Mutations in an antibody Fv designed against a HicA family toxin

A tryptophan on a helix near the N-terminus, with arginines and lysines close by, was the most distinctive residue of the site. The target was a bacterial HicA family toxin from a type II toxin-antitoxin system, and the binder was an antibody Fv. All structures and binding outcomes here were computed, not measured.

Target sequence: MDGTEFIWRVKRYARKTGQKCRYNPRHGKGSHGRLHLGDRLTTVPRKEIGKGLLAAMLKDLGIDKEEF

Starting design: VH: QVQLVQSGAEVKKPGSSVKVSCKASGGTDEDSVVSWVRQAPGQGLEWMGWIFDFVDMENYAQKFQGRVIITADESSNTAYMELNSLKSEDTAVYYCAKSEPKLNEVTGKTNLYQREIWGQGTMVTVSS VL: DIVLTQTPLSLPVSLGDQASISCRSSQSLLSSDGNNYLHWYLQKPGQSPKLLIYKASNRASGVPDRFSGSGSGTDFTLKISRVEAEDLGVYFCSQQKFFRDLTFGAGTKLELK

In silico complex, binder last:
Amino acid sequence: MDGTEFIWRVKRYARKTGQKCRYNPRHGKGSHGRLHLGDRLTTVPRKEIGKGLLAAMLKDLGIDKEEF
Amino acid sequence: QVQLVQSGAEVKKPGSSVKVSCKASGGTDEDSVVSWVRQAPGQGLEWMGWIFDFVDMENYAQKFQGRVIITADESSNTAYMELNSLKSEDTAVYYCAKSEPKLNEVTGKTNLYQREIWGQGTMVTVSS
Amino acid sequence: DIVLTQTPLSLPVSLGDQASISCRSSQSLLSSDGNNYLHWYLQKPGQSPKLLIYKASNRASGVPDRFSGSGSGTDFTLKISRVEAEDLGVYFCSQQKFFRDLTFGAGTKLELK
Repeated sequence: MDGTEFIWRVKRYARKTGQKCRYNPRHGKGSHGRLHLGDRLTTVPRKEIGKGLLAAMLKDLGIDKEEF
Repeated sequence: QVQLVQSGAEVKKPGSSVKVSCKASGGTDEDSVVSWVRQAPGQGLEWMGWIFDFVDMENYAQKFQGRVIITADESSNTAYMELNSLKSEDTAVYYCAKSEPKLNEVTGKTNLYQREIWGQGTMVTVSS
Repeated sequence: DIVLTQTPLSLPVSLGDQASISCRSSQSLLSSDGNNYLHWYLQKPGQSPKLLIYKASNRASGVPDRFSGSGSGTDFTLKISRVEAEDLGVYFCSQQKFFRDLTFGAGTKLELK
């Protein structure tokens, strides 16, 4: 799963759960943006997200992996 | 059915800019990815970039980075491609294509590719 | 940069023939998810391109079952079991993993003998 796909799925989750979701991209060095879900946030890489990193990002956002 | 209708043909001078529109008719779709592809006369297809407005992201082919701007207006269901500093080599038919990512609720897998719709194309001629 | 090489560039056929078109990639298109991100398009004369096959072997919606795709890694094939008049045109392979860059092959023209 890459970062764009992750953002899309979190935004779908936010729509279903009635939460606010905002992506704040960062340009320049690093290319990592911040994705906000309610009061939580995680950093999103632009490239591929491995299984371990995906689990950590979902935990940051308080998303149950089975609901994602 | 959803259809993509593009703006009309244009004739441009070298050094100018062109902005081609691509309007979706037959419904609103927030989750769509819009790609821009061009085809010079008698030549193959060349990808220029895409926009995914729902996630506020765009990506450009390296060849066009710095010359192309792809935007979307959700209120009018219209995407735009602007190409700056036109050269004669930019003479082509410009296509938009729309894809809808689908989430399989059972497998949890995402599929972008099953359905894709193309606009009719817009001829842009660059001549001195 | 990924380069896609199609062969042949022109394929003359008679109606009812089987046709086979090759696409070779300069890099493996096999992803860690087990999918090959190689797609096939048909552009009929005077028309926009249309997606036929996605992820090497999956037919897009509304595509007849006489079209089939196969291959893995760097070597891919599109087959048409019985060519019909409506199948004439230029076939393009393309590569794209979800939300990544897209590249096209140069095309193969399927035309009557």

The prefixes H: and L: mark the binder's heavy and light chains, each numbered sequentially, and unprefixed residues belong to the target. Each round mutated the incumbent, the best design up to that point.

Round 1. H:Phe54→Leu replaced a CDR-H2 ring that lay against Trp8, Lys11 and Arg15, while its backbone hydrogen-bonded to Lys11. Predicted recognition of the target was far poorer than in the incumbent, and no reliable pose emerged. Leucine probably could not replace a broad aromatic face, which suits both tryptophan and long cationic side chains.

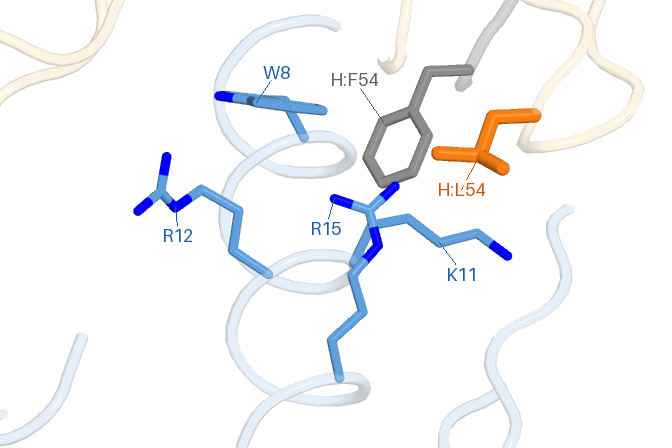
H:Phe54→Leu beside Trp8, Lys11 and Arg15, with the old side chain gray, the new one orange and target residues blue. The close-ups each come from a single predicted structure, whose polar contacts are dashed; some don't hold up in repeat predictions, and the text doesn't count them.

Round 2. H:Phe54→Asp was combined with H:Lys102→Ile and H:Gly108→Glu in CDR-H3, where the lysine grazed Trp8 and the glycine backbone hydrogen-bonded to Arg9. The computed outcome was strongly negative for binding. The variant could not be placed with confidence, and losing the ring at H:54 may alone have been enough.

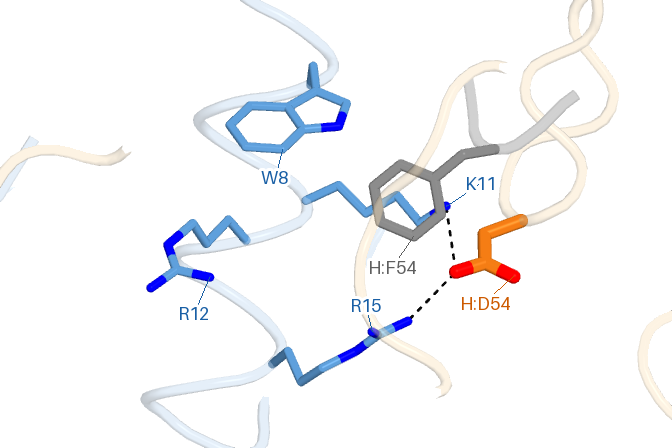
H:Phe54→Asp with Trp8, Lys11 and Arg15.

Round 3. H:Phe52→Leu, L:Phe98→Tyr and L:Arg100→Ser altered a ring resting on Thr4 and Trp8, a ring against Glu5, and a salt bridge to Asp2, respectively. The variant was predicted to be affinity-lowering. Its pose was uncertain, and although reduced cover of Trp8 was a plausible cause, no mutation could be singled out.

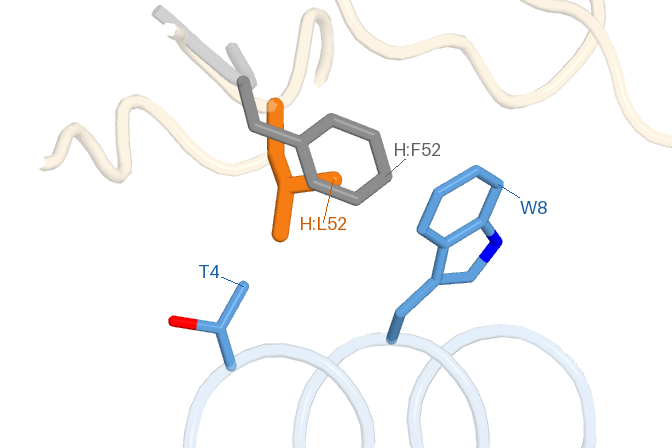
H:Phe52→Leu with Thr4 and Trp8.

Round 4. H:Phe54→Trp enlarged the ring beside Trp8, Lys11 and Arg15, and H:Val55→Arg replaced a contact with Ile7 and Trp8. This binder was expected to stick far worse than the incumbent. No dependable pose was found. The indole may have been too bulky, or arginine unsuited to a nonpolar patch on a positively charged helix.

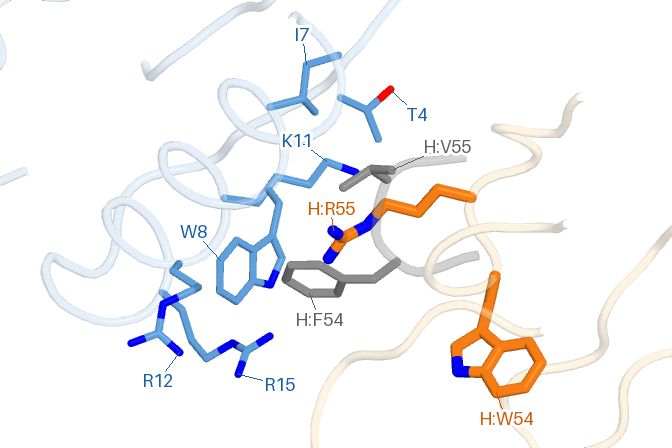
H:Phe54→Trp and H:Val55→Arg, overlaid on the earlier pose, with Ile7, Trp8 and Lys11.

Round 5. H:Phe54→Gly came with H:Leu103→Phe and L:Phe98→Glu. The original side chains all packed against the helix, H:Leu103 at Trp8 and Arg12, and L:Phe98 at Glu5. The variant was modelled as much the weaker binder, without a settled pose. Glycine presumably left the surface under H:54 bare, and the new glutamate may have been repelled by Glu5.

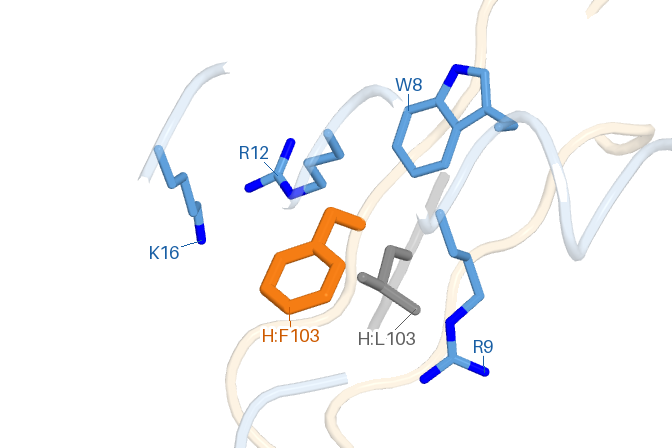
H:Leu103→Phe with Trp8, Arg9 and Arg12.

Round 6. H:Lys102→Thr changed a CDR-H3 residue that only brushed Trp8. With this mutation the predicted complex was tighter, and the variant became the incumbent. Threonine was equally peripheral, while Glu48 exchanged a hydrogen bond from L:Ser32 for a salt bridge from L:Arg100. The contacts did not clearly explain the gain, though removing a positive charge near the basic helix may have helped.

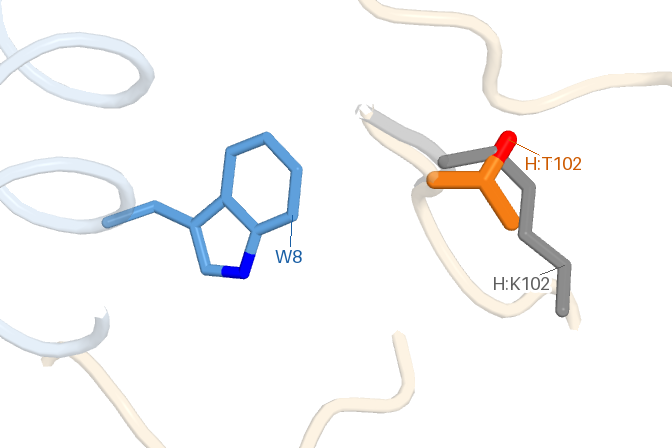
H:Lys102→Thr with Trp8.

Round 7. H:Asp56→Asn neutralized a salt-bridge partner of Lys11, and H:Thr110→Pro replaced a residue that hydrogen-bonded to Glu5 and sat against both Glu5 and Trp8. Computed recognition fell far below that of the incumbent, and the pose was unresolved. Proline lacks the hydroxyl and could have distorted CDR-H3, but its effect was not separated from that of the lost charge.

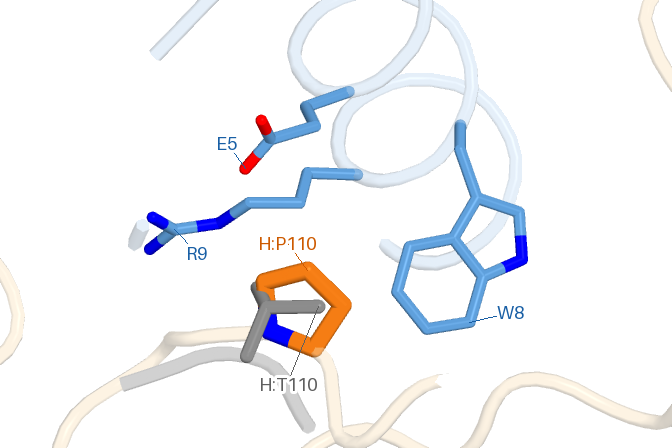
H:Thr110→Pro with Glu5, Trp8 and Arg9.

Round 8. H:Asp56→Ala removed the same salt bridge. In CDR-L3, L:Phe98→Ser replaced a ring that skimmed Asp2 and Glu5, and L:Phe99→Met one that lay on Thr4 and Glu5. The computed effect on binding was strongly negative, leaving no trustworthy pose. Flexible methionine may have covered the start of the helix less well than a flat ring.

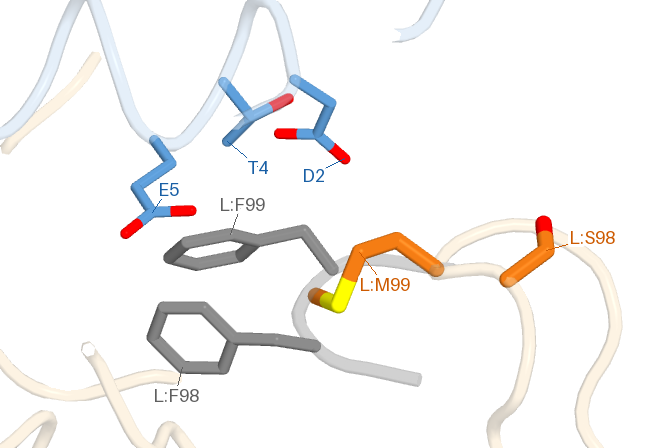
L:Phe98→Ser and L:Phe99→Met, overlaid on the earlier pose, with Asp2, Thr4 and Glu5.

Round 9. H:Met57→Ile, H:Asn104→Asp and H:Gly108→Lys were made together. The methionine touched Thr4 and Tyr23, the asparagine had no steady contact, and the glycine backbone bonded to Arg9. The variant was predicted to be affinity-enhancing and was carried forward. Isoleucine kept the methionine's partners, aspartate remained unengaged, and lysine gave up the Arg9 bond but packed against Phe68. This new packing may have contributed to the gain, which came despite lost salt bridges from H:Glu30 to Arg15 and from H:Asp56 to Lys11.

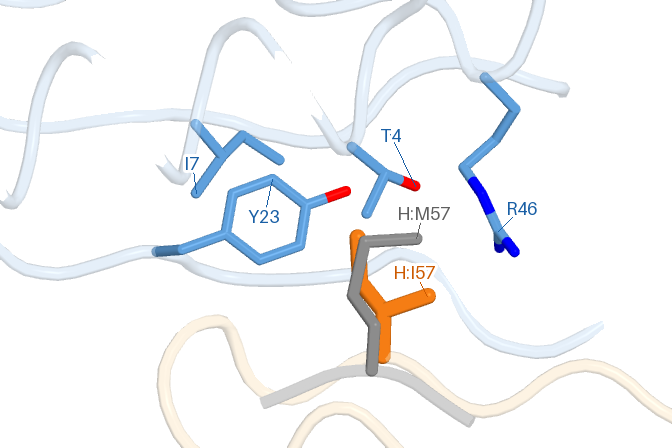
H:Met57→Ile with Thr4, Ile7 and Tyr23.

Round 10. L:Phe98→Gln replaced a ring by then barely in reach of Glu5, and L:Arg100→Gly removed salt bridges to Asp2 and Glu48. This binder was expected to stick better than the incumbent, and replaced it. Glutamine only brushed Asp2, and glycine made no lasting contact. The contacts did not account for the gain, but those salt bridges appeared dispensable.

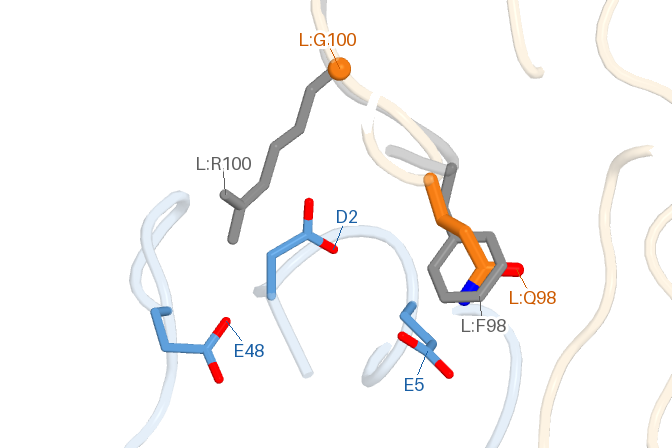
L:Phe98→Gln and L:Arg100→Gly with Asp2, Glu5 and Glu48.

Round 11. H:Lys108→Leu, H:Thr110→Ser and L:Phe99→Leu changed the residues lying on Phe68, on Glu5 and Trp8, and on Thr4 and Glu5, respectively. The variant was modelled as a far weaker binder, with no credible pose. Serine retained a hydroxyl but lost a methyl group, and leucine lacked the ring of L:Phe99, so the packing around Glu5 may have loosened.

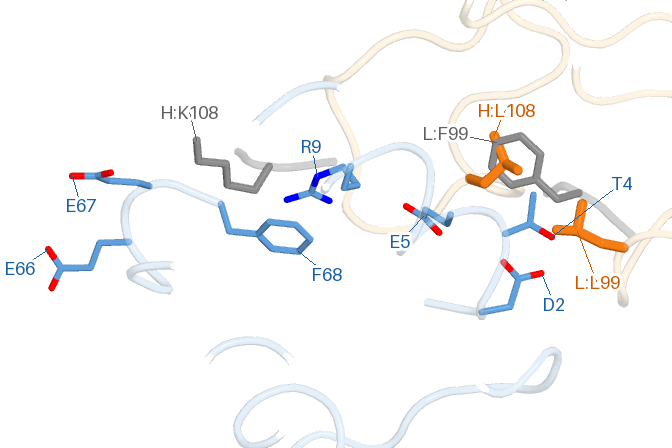
H:Lys108→Leu and L:Phe99→Leu, overlaid on the earlier pose, with Thr4, Glu5 and Phe68.

Round 12. H:Val34→Ile and H:Asp53→Pro changed residues without steady target contacts, and H:Asp56→Gly one that now merely grazed Tyr23 and Pro25. The predicted complex was tighter, and all three mutations were kept. The mutated positions gained no contacts, with glycine only brushing Tyr23. Proline and glycine may have favored a CDR-H2 shape that presented H:Phe54 and H:Val55 well.

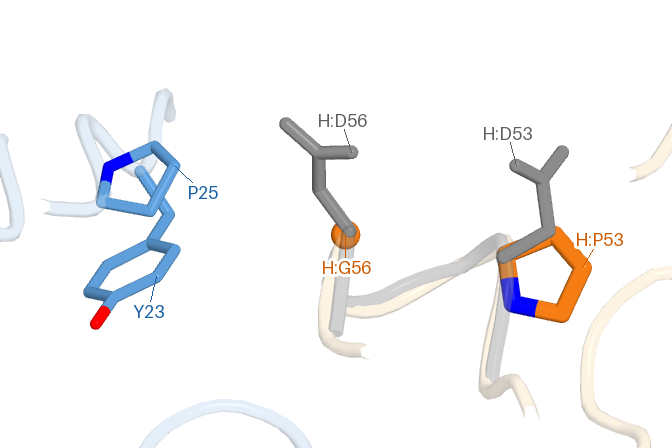
H:Asp53→Pro and H:Asp56→Gly with Tyr23 and Pro25.

Round 13. H:Phe54→Val was joined by H:Glu105→Asp, which shortened a salt-bridge partner of Arg12 and Lys16, and by H:Thr110→Trp at the contact with Glu5 and Trp8. Predicted recognition was poorer than in the incumbent. Valine kept the backbone bond to Lys11 but none of the ring's packing, aspartate lost the salt bridges, and tryptophan met Trp8 but not Glu5. Any of these losses could have contributed.

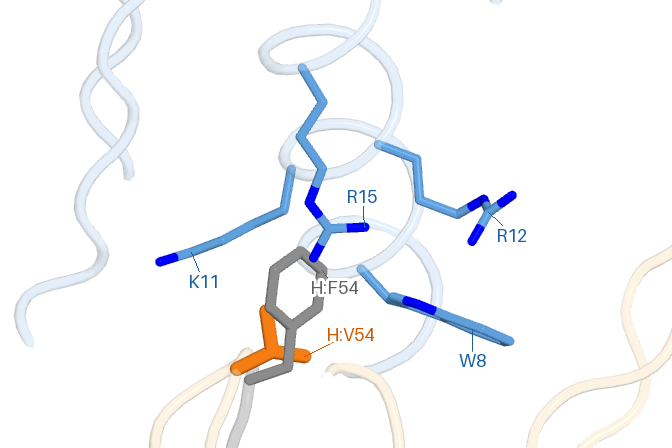
H:Phe54→Val with Trp8, Lys11 and Arg15.

Round 14. H:Leu103→Phe enlarged a side chain lying against Trp8, Arg9 and Arg12, and L:Leu102→Ala trimmed one with no regular target contact. The computed outcome was about flat for binding, and the incumbent stood. Phenylalanine kept the same partners and alanine had none. H:103 thus appeared to accept either hydrophobic residue, which suggested that the decline in round 5 arose from the other mutations.

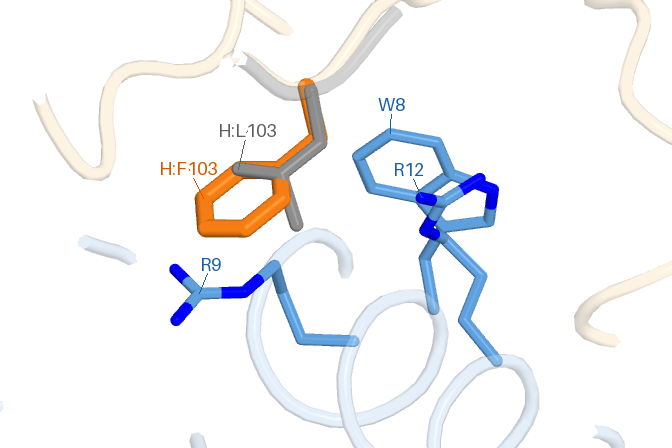
H:Leu103→Phe with Trp8, Arg9 and Arg12.

Round 15. H:Asp31→Gly removed a CDR-H1 salt bridge to Arg15. The variant was predicted to be roughly affinity-preserving and was not adopted. Glycine made no steady contact, so the bridge seemed to add little, perhaps because H:Glu30 was again paired with Arg15 in the incumbent.

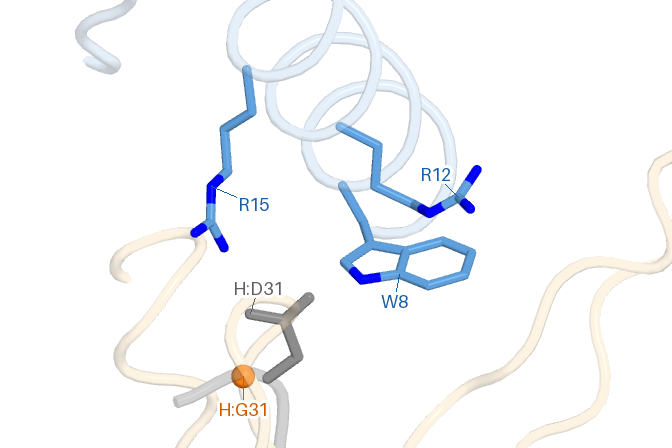
H:Asp31→Gly with Trp8, Arg12 and Arg15.

Round 16. H:Phe54→Leu, at the contact with Trp8, Lys11 and Arg15, was combined with H:Gly56→Arg near Tyr23 and L:Phe99→Ala over Thr4 and Glu5. This binder was expected to stick far worse than the incumbent. All three new residues made only glancing contacts, and both CDR-H1 salt bridges to Arg15 disappeared. H:Val55 gained packing on Lys11, and H:Lys108 and H:Thr110 bonded to Arg9, but these apparently could not make up for the missing rings.

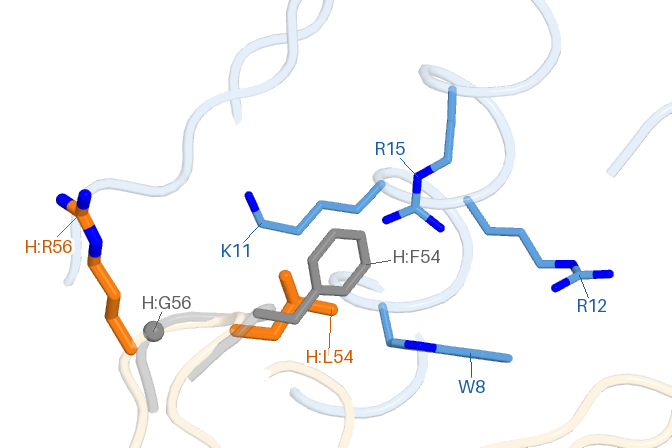
H:Phe54→Leu and H:Gly56→Arg with Trp8, Lys11 and Arg15.

The best design was that of round 12, which carried the mutations of rounds 6, 9, 10 and 12. It was predicted to bind far better than the starting design, with a confidently modelled interface.

Final design: VH: QVQLVQSGAEVKKPGSSVKVSCKASGGTDEDSVISWVRQAPGQGLEWMGWIFPFVGIENYAQKFQGRVIITADESSNTAYMELNSLKSEDTAVYYCAKSEPTLDEVTKKTNLYQREIWGQGTMVTVSS VL: DIVLTQTPLSLPVSLGDQASISCRSSQSLLSSDGNNYLHWYLQKPGQSPKLLIYKASNRASGVPDRFSGSGSGTDFTLKISRVEAEDLGVYFCSQQKQFGDLTFGAGTKLELK

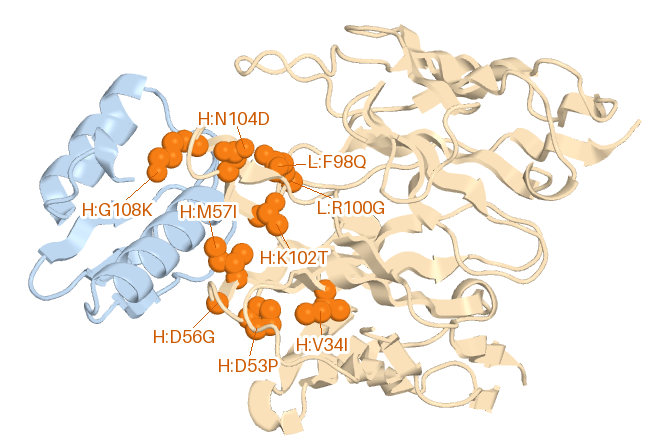
The whole final complex, with the target pale blue, the binder pale orange and side chains that differ from the start as orange spheres.

For this target, the predictions favored a largely nonpolar enclosure of Trp8, built from H:Phe52, H:Phe54, H:Val55, H:Pro101, H:Leu103 and H:Thr110. The clearest preference was phenylalanine at H:54, where every variant with a replacement fared worse, although only leucine was tested alone. H:103 accepted leucine or phenylalanine. Combined mutations also pointed to keeping a ring at L:99 over Thr4 and Glu5, a threonine at H:110 to bond with Glu5, and a glutamate at H:105 long enough to reach Arg12 and Lys16.

At the edges, the favored design had isoleucine at H:57 against Thr4 and Tyr23, lysine at H:108 against Phe68, and threonine in place of lysine at H:102. Salt bridges from H:31, H:56 and L:100 appeared expendable. The predictions argued mainly against shrinking the aromatic side chains on the helix and, less firmly, against adding bulk or charge at H:54 and H:55.